Engineer: The target is a cupin domain-containing protein from Pseudomonadota: MSTQAGTILNGEGEVFANSHGSVERIVLHAGGSIARHNHPGQDVIVTVLSGGLDVVLDDGEKHPLYAGDTLAFNGRHYFAADATADTVAIHTTIRE

The starting nanobody, numbered sequentially along its chain, is: EVQLVESGGGLVQAGGSLRLSCVASGITIEGRKMAWYRQPPGNERDWVATIRSYIMNYADSVKGRFTVSRDNAKNTLYLQMNSLEPEDTATYYCWDKLSDIWGQGTLVTVSS

Here is the predicted structure of the unmutated complex.
């Protein structure tokens, strides 16, 4: 049973979730992908910690992201991405 | 009881395509970490592709040629294999991480 207020998380998967949103750590090998999807009623923030993502919004709006870049968009838009290198990213949703 | 049943294997010419199916029962596959593995003749089982939620990863040897996907309504995992090479010849297995259950496999033979 932990007595610490904070927890260090360094693996893939859910970092945090509540009724207001969620945070997920995404780990992709080069050539891996994130399938096309959306998050209606939420805002989406994607931050690349290492590697790179070729993001496409709504099947056409391209956003190449590199380590240190953050992309923010309304979740009604469809998101897909391909990893251009071994990539770690943080995917955050916030309910409107 | 969890069961995974692969199908869609067969004999195909180099450069051809096949789509493998893995029909699941006893679990709902949506969101689960699942994978395809393959065992070439006389060799050990090798990882091919993994899917979890929207996230897909691939072995170097199949990147750009193979795509993993699922149809939640049919409770089925797929492996689309394009630009097949003789080195892709193997028995292909579906695996569910949580249950640690494997299918019986489906044989793919790629002739030159």
């Amino acid at each position: 049973m932990s007595t610490q207020a904070g927890t260090i998380l360094n693996g893939e998967g859910e970092v945090f979730a509540n009724s207001h949103g969620s945070v997920e750590r995404i780990v992709l090998h080069a050539g891996g992908s994130i399938a096309r999807h959306n998050h209606p009623g939420q805002d989406v923030i994607v931050t690349v910690l290492s590697g790179g993502l070729d993001v496409v919004l709504d099947d056409g709006e391209k956003h190449p992201l590199y380590a240190g870049d953050t992309l923010a968009f309304n979740g009604r838009h469809y998101f897909a991405a391909d990893a251009t290198a071994d990539t770690v990213a943080i995917h955050t949703t916030i309910r409107e | 009881e969890v069961q995974l049943v692969e199908s869609g294997g067969g004999l195909v010419q180099a450069g051809g395509s096949l789509r493998l199916s893995c029909v699941a029962s006893g679990i709902t596959i949506e969101g689960r970490k699942m994978a395809w593995y393959r065992q070439p003749p006389g060799n050990e089982r090798d990882w091919v592709a993994t899917i979890r939620s929207y996230i897909m990863n691939y072995a170097d040897s199949v990147k750009g040629r193979f795509t993993v996907s699922r149809d939640n309504a049919k409770n089925t995992l797929y492996l689309q294999m394009n630009s097949l090479e003789p080195e892709d010849t193997a028995t292909y297995y579906c695996w569910d991480k949580l249950s640690d259950i494997w299918g019986q496999g489906t044989l793919v033979t790629v002739s030159s």

Analyst: All structures and binding outcomes here come from computer prediction rather than measurement.

Engineer: How does R52H+Y54L affect recognition of the target? In the binder's CDR2 loop, Arg52 forms salt bridges with target Glu12 and Glu24. Tyr54 rests against target Ala35 and His37, with a backbone hydrogen bond to Ala35.

Analyst: Predicted recognition suffers badly, and the mutant has no reliable placement. Lost charge pairing or the lost aromatic ring could be responsible. The starting design stays the baseline.

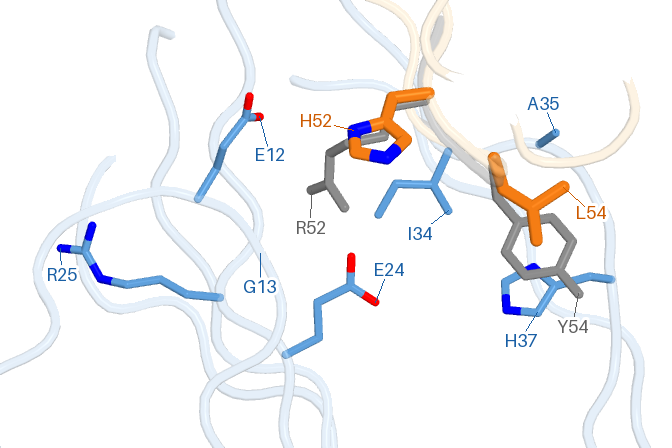
R52H and Y54L near target Glu12, Glu24, Ala35 and His37, with old side chains gray, new ones orange and target residues blue. In every panel, a dashed line is a polar contact in that particular model; the description keeps to bonds found in a majority of the models.

Engineer: Estimate whether Y54R+N57Y improves, impairs or maintains binding. It replaces Tyr54 again, along with CDR2's Asn57, which touches target Leu28 and His29 and hydrogen-bonds to the backbone of Val27 and His29.

Analyst: It likely impairs binding severely, and no dependable pose emerges. Tyrosine may be too bulky to reproduce asparagine's bonds, but Arg54 could also be at fault.

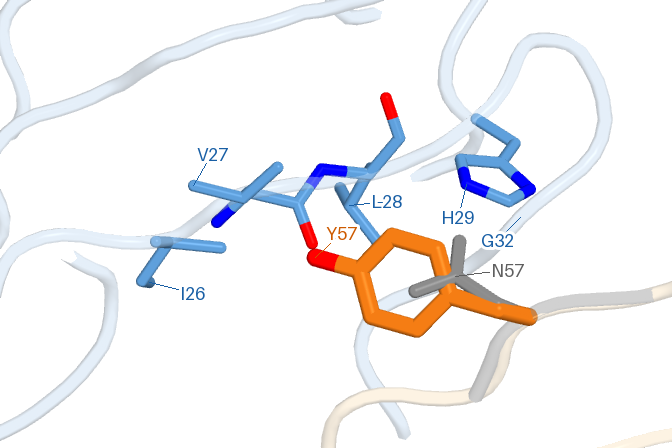
N57Y overlaid on the baseline pose, near target Val27, Leu28 and His29.

Engineer: Is R52K+Y58H a stronger binder? Arg52 has its salt bridges, while Tyr58, at the end of CDR2, only grazes target His29, Gly31 and Gly32.

Analyst: No, it's predicted to be weaker, with an uncertain pose. Keeping a positive charge at 52 isn't enough in this pair, though either mutation could cause the loss.

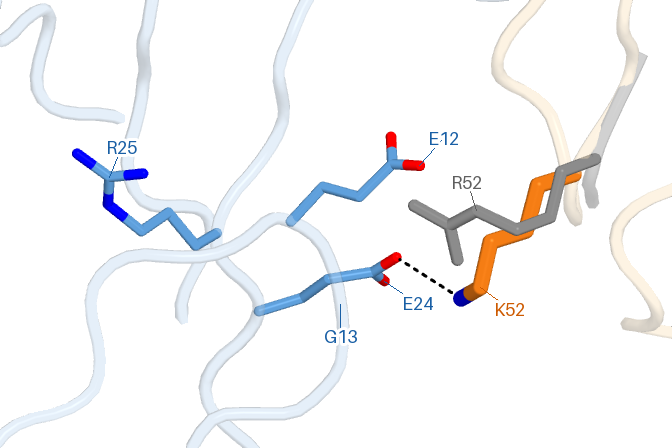
R52K beside target Glu12 and Glu24.

Engineer: Is R52L worth pursuing? It takes away the charge that pairs with target Glu12 and Glu24.

Analyst: Yes, it's predicted to bind better and becomes the baseline. Leu52 lies against Glu12, and binder Met56 gains contact with target Ser33. Exposed salt bridges often repay little of the cost of shedding water, so a compact nonpolar side chain may let the loop settle better.

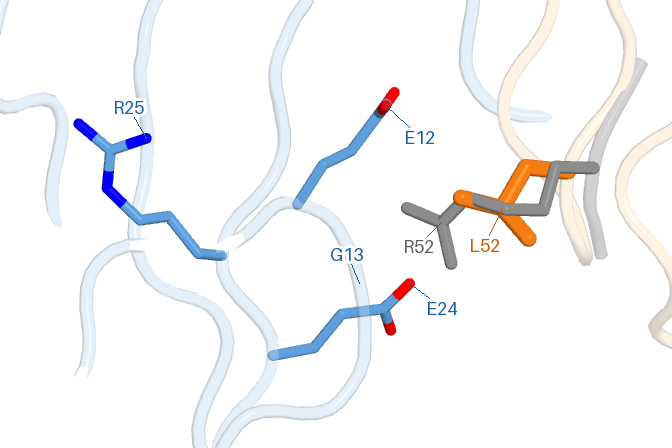
R52L beside target Glu12, Gly13 and Glu24.

Engineer: Determine whether binding rises after N57G. Binder Asn57 still bonds to the target backbone at Val27 and His29.

Analyst: No, predicted binding falls sharply, and the binder can't be placed with confidence. This single mutation suggests the asparagine is an anchor. Glycine has no amide side chain to offer and also loosens the backbone.

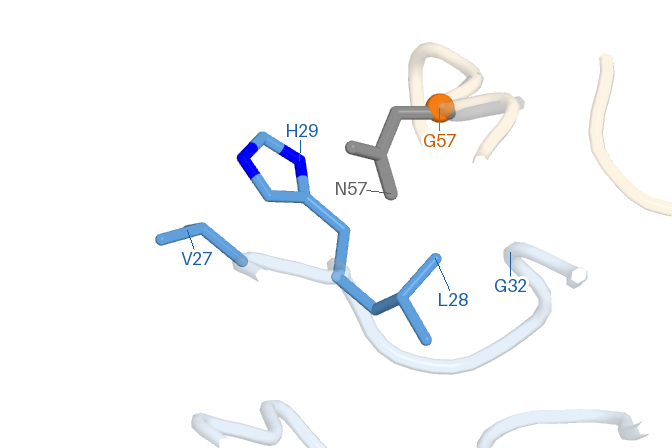
N57G overlaid on the baseline pose, near target Val27, Leu28 and His29.

Engineer: What does M56S do to recognition? CDR2's Met56 touches target Ser33 and Ala35, and its backbone bonds to that of Ser33.

Analyst: Recognition looks essentially the same in the prediction, so Met56 stays. Serine loses the packing but keeps the backbone bond, which may be the main contribution here.

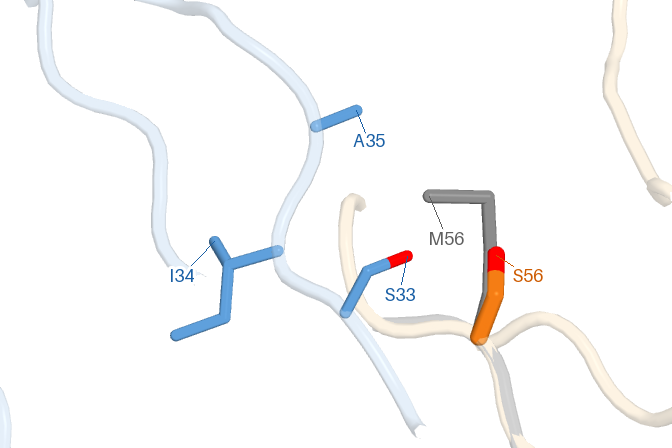
M56S beside target Ser33, Ile34 and Ala35.

Engineer: Would Y54G improve, impair or maintain binding? Binder Tyr54 has its backbone bond to target Ala35 and lies against His37.

Analyst: It likely impairs binding greatly, leaving no trustworthy pose. Glycine could in principle make the same backbone bond, so the missing ring or added flexibility is the probable cause.

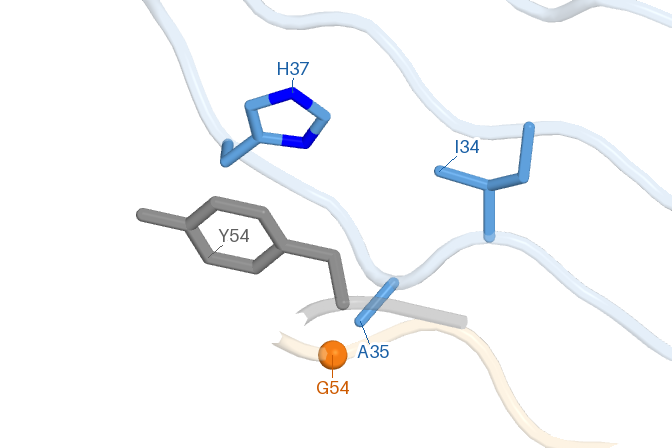
Y54G overlaid on the baseline pose, near target Ile34, Ala35 and His37.

Engineer: Does M56Q+N57Y bind more strongly? Binder Met56 sits at target Ser33 and Ala35, and Asn57 holds the stretch from Val27 to His29.

Analyst: No, it's predicted to be far weaker, with no settled placement. I suspect Tyr57, since position 56 tolerates serine and losing Asn57 alone is so costly, but the pair doesn't prove it.

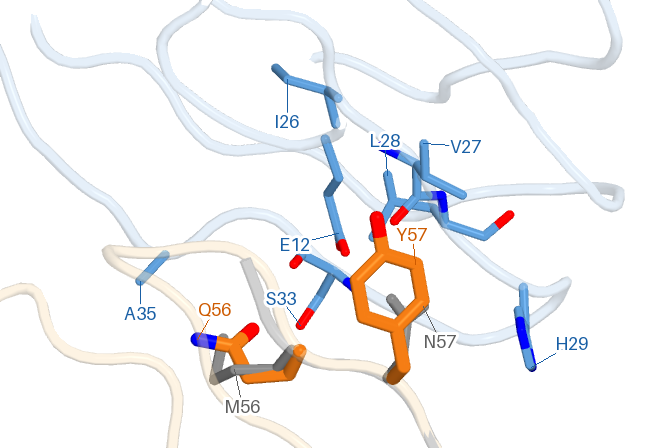
M56Q and N57Y overlaid on the baseline pose, near target Val27, His29, Ser33 and Ala35.

Engineer: Is L52H worth pursuing for binding? Binder Leu52 currently leans on target Glu12.

Analyst: No, it's predicted to bind worse. Histidine only brushes Glu12. Its rigid, polar ring probably fits this spot less well than leucine does.

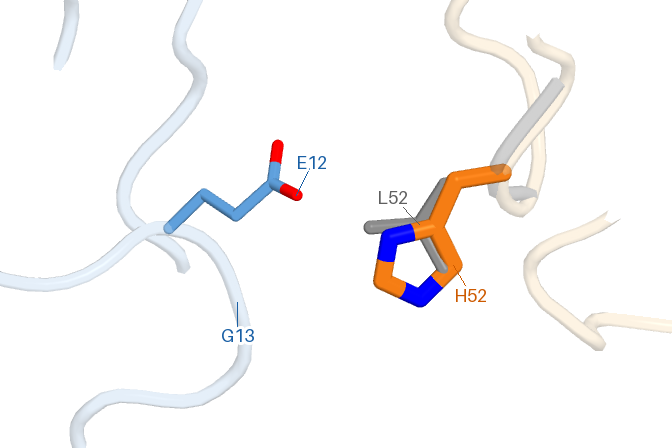
L52H beside target Glu12 and Gly13.

Engineer: Does binding rise after N57G+Y58R? Binder Asn57 bonds to the target's backbone, and Tyr58 skims target His29 and Gly31.

Analyst: No, predicted binding drops steeply, without a reliable pose. N57G does that alone, so we learn only that Arg58 doesn't rescue it.

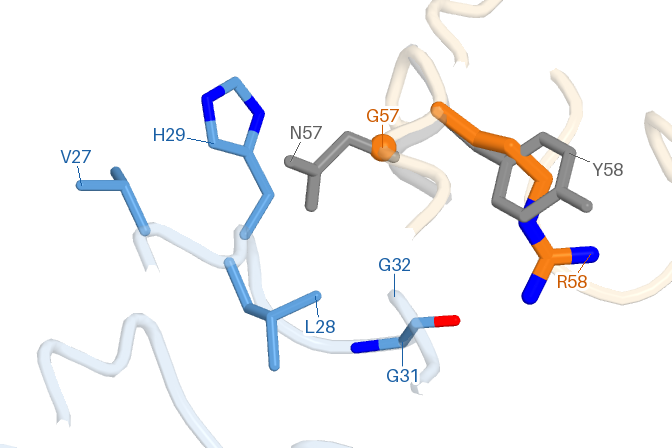
N57G and Y58R overlaid on the baseline pose, near target Val27, His29 and Gly31.

Engineer: Help me understand how M56L affects recognition. Binder Met56 has its backbone bond to target Ser33 and packs against Ser33 and Ala35.

Analyst: Predicted recognition improves, and Leu56 joins Leu52 in the baseline. The backbone bond persists, but no new contact explains the gain. Leucine is less flexible than methionine and may cost less to hold in place.

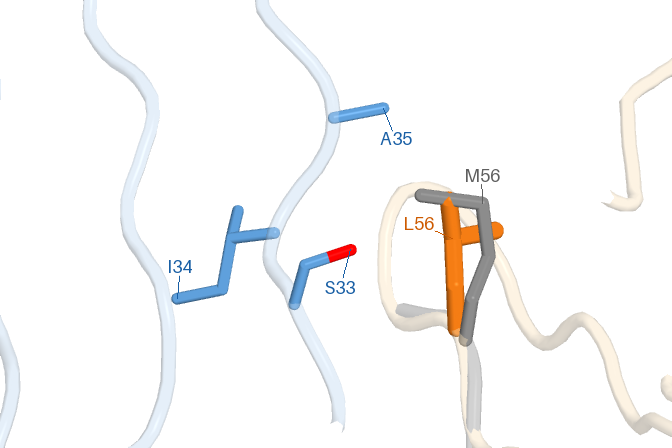
M56L beside target Ser33, Ile34 and Ala35.

Engineer: Estimate the effect of I55A+L98E on binding. CDR2's Ile55 nestles against target Ile26 and Leu28, while Leu98 in CDR3 has no lasting contact with the target.

Analyst: It likely improves binding, and both mutations enter the baseline. Ala55 only grazes Ile26, Leu28 and Ser33, and Glu98 still makes no steady contact, but binder Ser53 gains a hydrogen bond to target Glu24. Less bulk at 55 may let the loop shift, although neither mutation can take the credit alone.

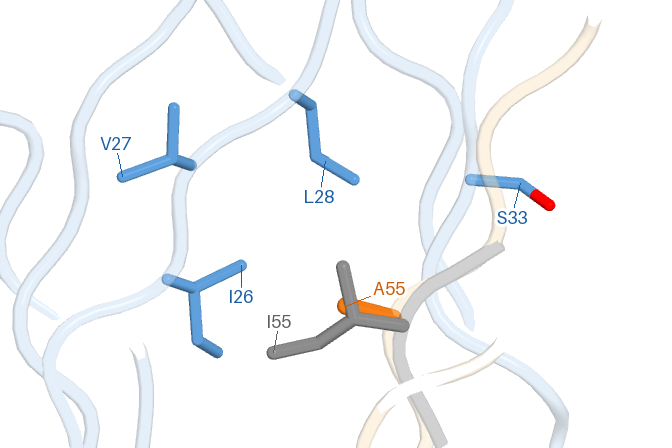
I55A beside target Ile26, Leu28 and Ser33.

Engineer: Is L52R+A55V a stronger binder? Binder Leu52 now rests on target Glu12 and Gly13, and Ala55 lightly touches Ile26, Leu28 and Ser33.

Analyst: No, it's predicted to be weaker. Arg52 restores the salt bridges to Glu12 and Glu24, and Val55 presses against Ile26 and Leu28. However, binder Ser53 loses its bond to Glu24, and Leu56 loses the contact it has with target Ala35 in the baseline. The larger side chains may gain local contacts by displacing their neighbours.

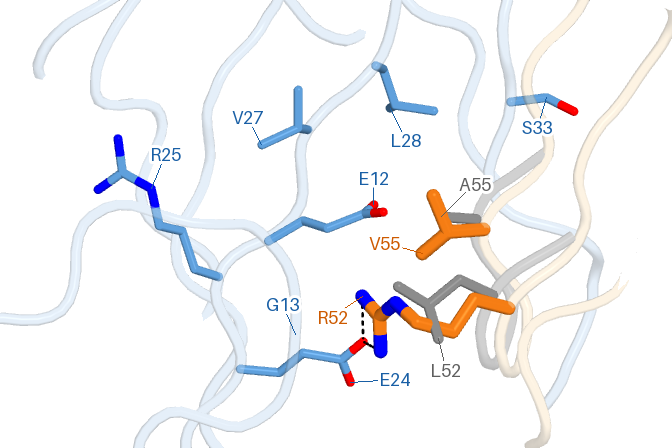
L52R and A55V near target Glu12, Glu24, Leu28 and Ser33.

Engineer: Is S53N+Y54L worth pursuing? CDR2's Ser53 hydrogen-bonds to target Glu24, and Tyr54 still meets Ala35 and His37.

Analyst: No, it's predicted to bind worse. Asn53 keeps a bond to Glu24 and adds packing there, while Leu54 keeps the backbone bond and both partners. The contacts don't explain the loss. Leucine may be a poorer match for His37 than an aromatic ring, but Asn53 could contribute too.

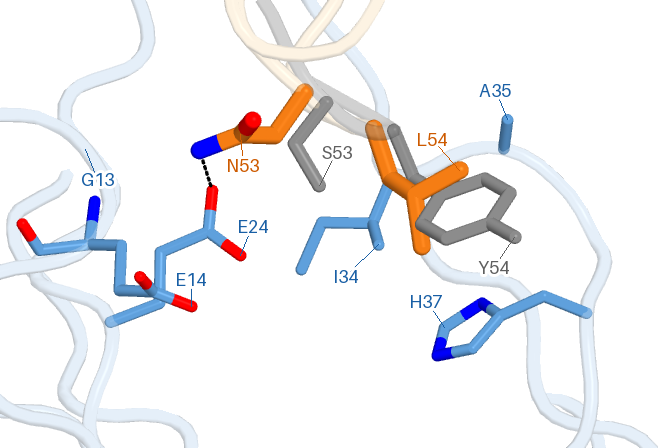
S53N and Y54L near target Glu24, Ala35 and His37.

Engineer: Determine whether binding rises after S53P, which replaces the binder serine bonded to target Glu24.

Analyst: No, predicted binding falls a long way. Pro53 makes only faint contact with Glu24. Proline has neither a hydroxyl nor a backbone NH to donate a hydrogen bond, and its ring may distort the loop.

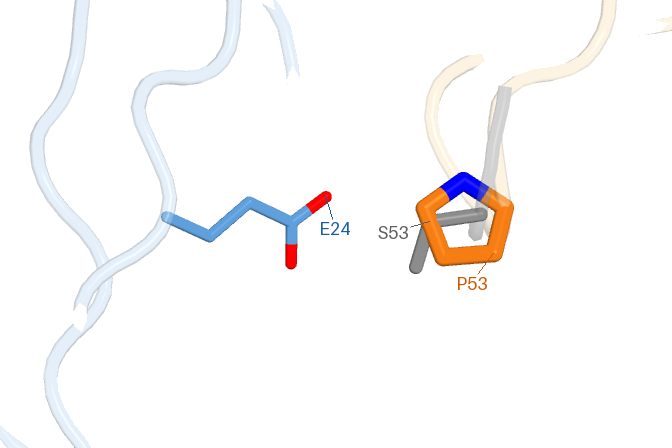
S53P beside target Glu24.

Engineer: What is the effect of A55N on recognition? Binder Ala55 is only loosely in touch with target Ile26, Leu28 and Ser33.

Analyst: Predicted recognition is essentially unchanged, so Ala55 stays. Asn55 bonds to target Glu24 and lies against Ile26. The cost of stripping water from its amide may cancel those gains.

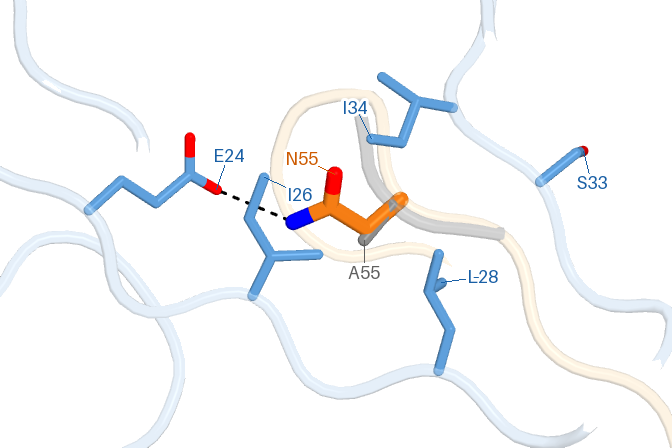
A55N near target Glu24, Ile26 and Leu28.

Engineer: Which design comes out best overall?

Analyst: The one carrying R52L+I55A+M56L+L98E. It's predicted to bind far better than the starting design, with moderate confidence in the interface.

Its sequence is: EVQLVESGGGLVQAGGSLRLSCVASGITIEGRKMAWYRQPPGNERDWVATILSYALNYADSVKGRFTVSRDNAKNTLYLQMNSLEPEDTATYYCWDKESDIWGQGTLVTVSS

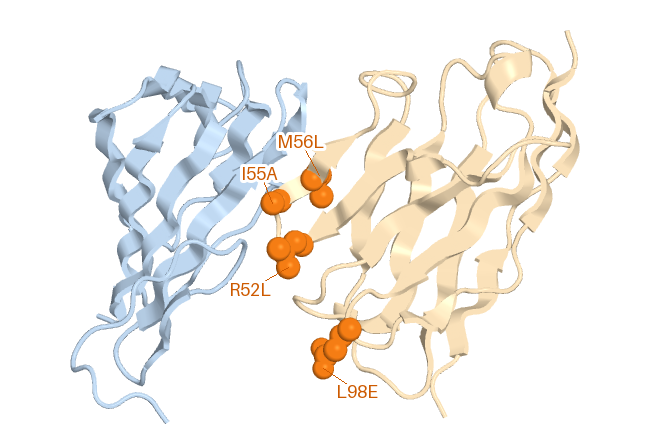
The final complex, with the target pale blue, the binder pale orange and side chains that differ from the start as orange spheres.

Engineer: So what does this target want from a binder?

Analyst: The predictions favor a CDR2 that hydrogen-bonds to the target's exposed backbone: binder Tyr54 to Ala35, Leu56 to Ser33, and Asn57 to Val27 and His29. They favor keeping Asn57 and the aromatic Tyr54, since every mutant replacing either fares worse, and a small hydrogen-bond donor, serine, at 53 facing target Glu24.

Leucine is preferred at 52, against target Glu12 and Gly13, and at 56, beside Ala35. Position 55 accepts alanine or asparagine and doesn't seem to need a large hydrophobic group, though Ala55 arrives together with Glu98. Outside CDR2, binder Lys33 pairs with target Glu12, and framework Lys63 bonds to the backbone of target Ala30, but neither is tested by mutation.

The predictions argue against glycine at 54 or 57, proline at 53, and histidine or arginine at 52, even though arginine offers salt bridges to the target's glutamates.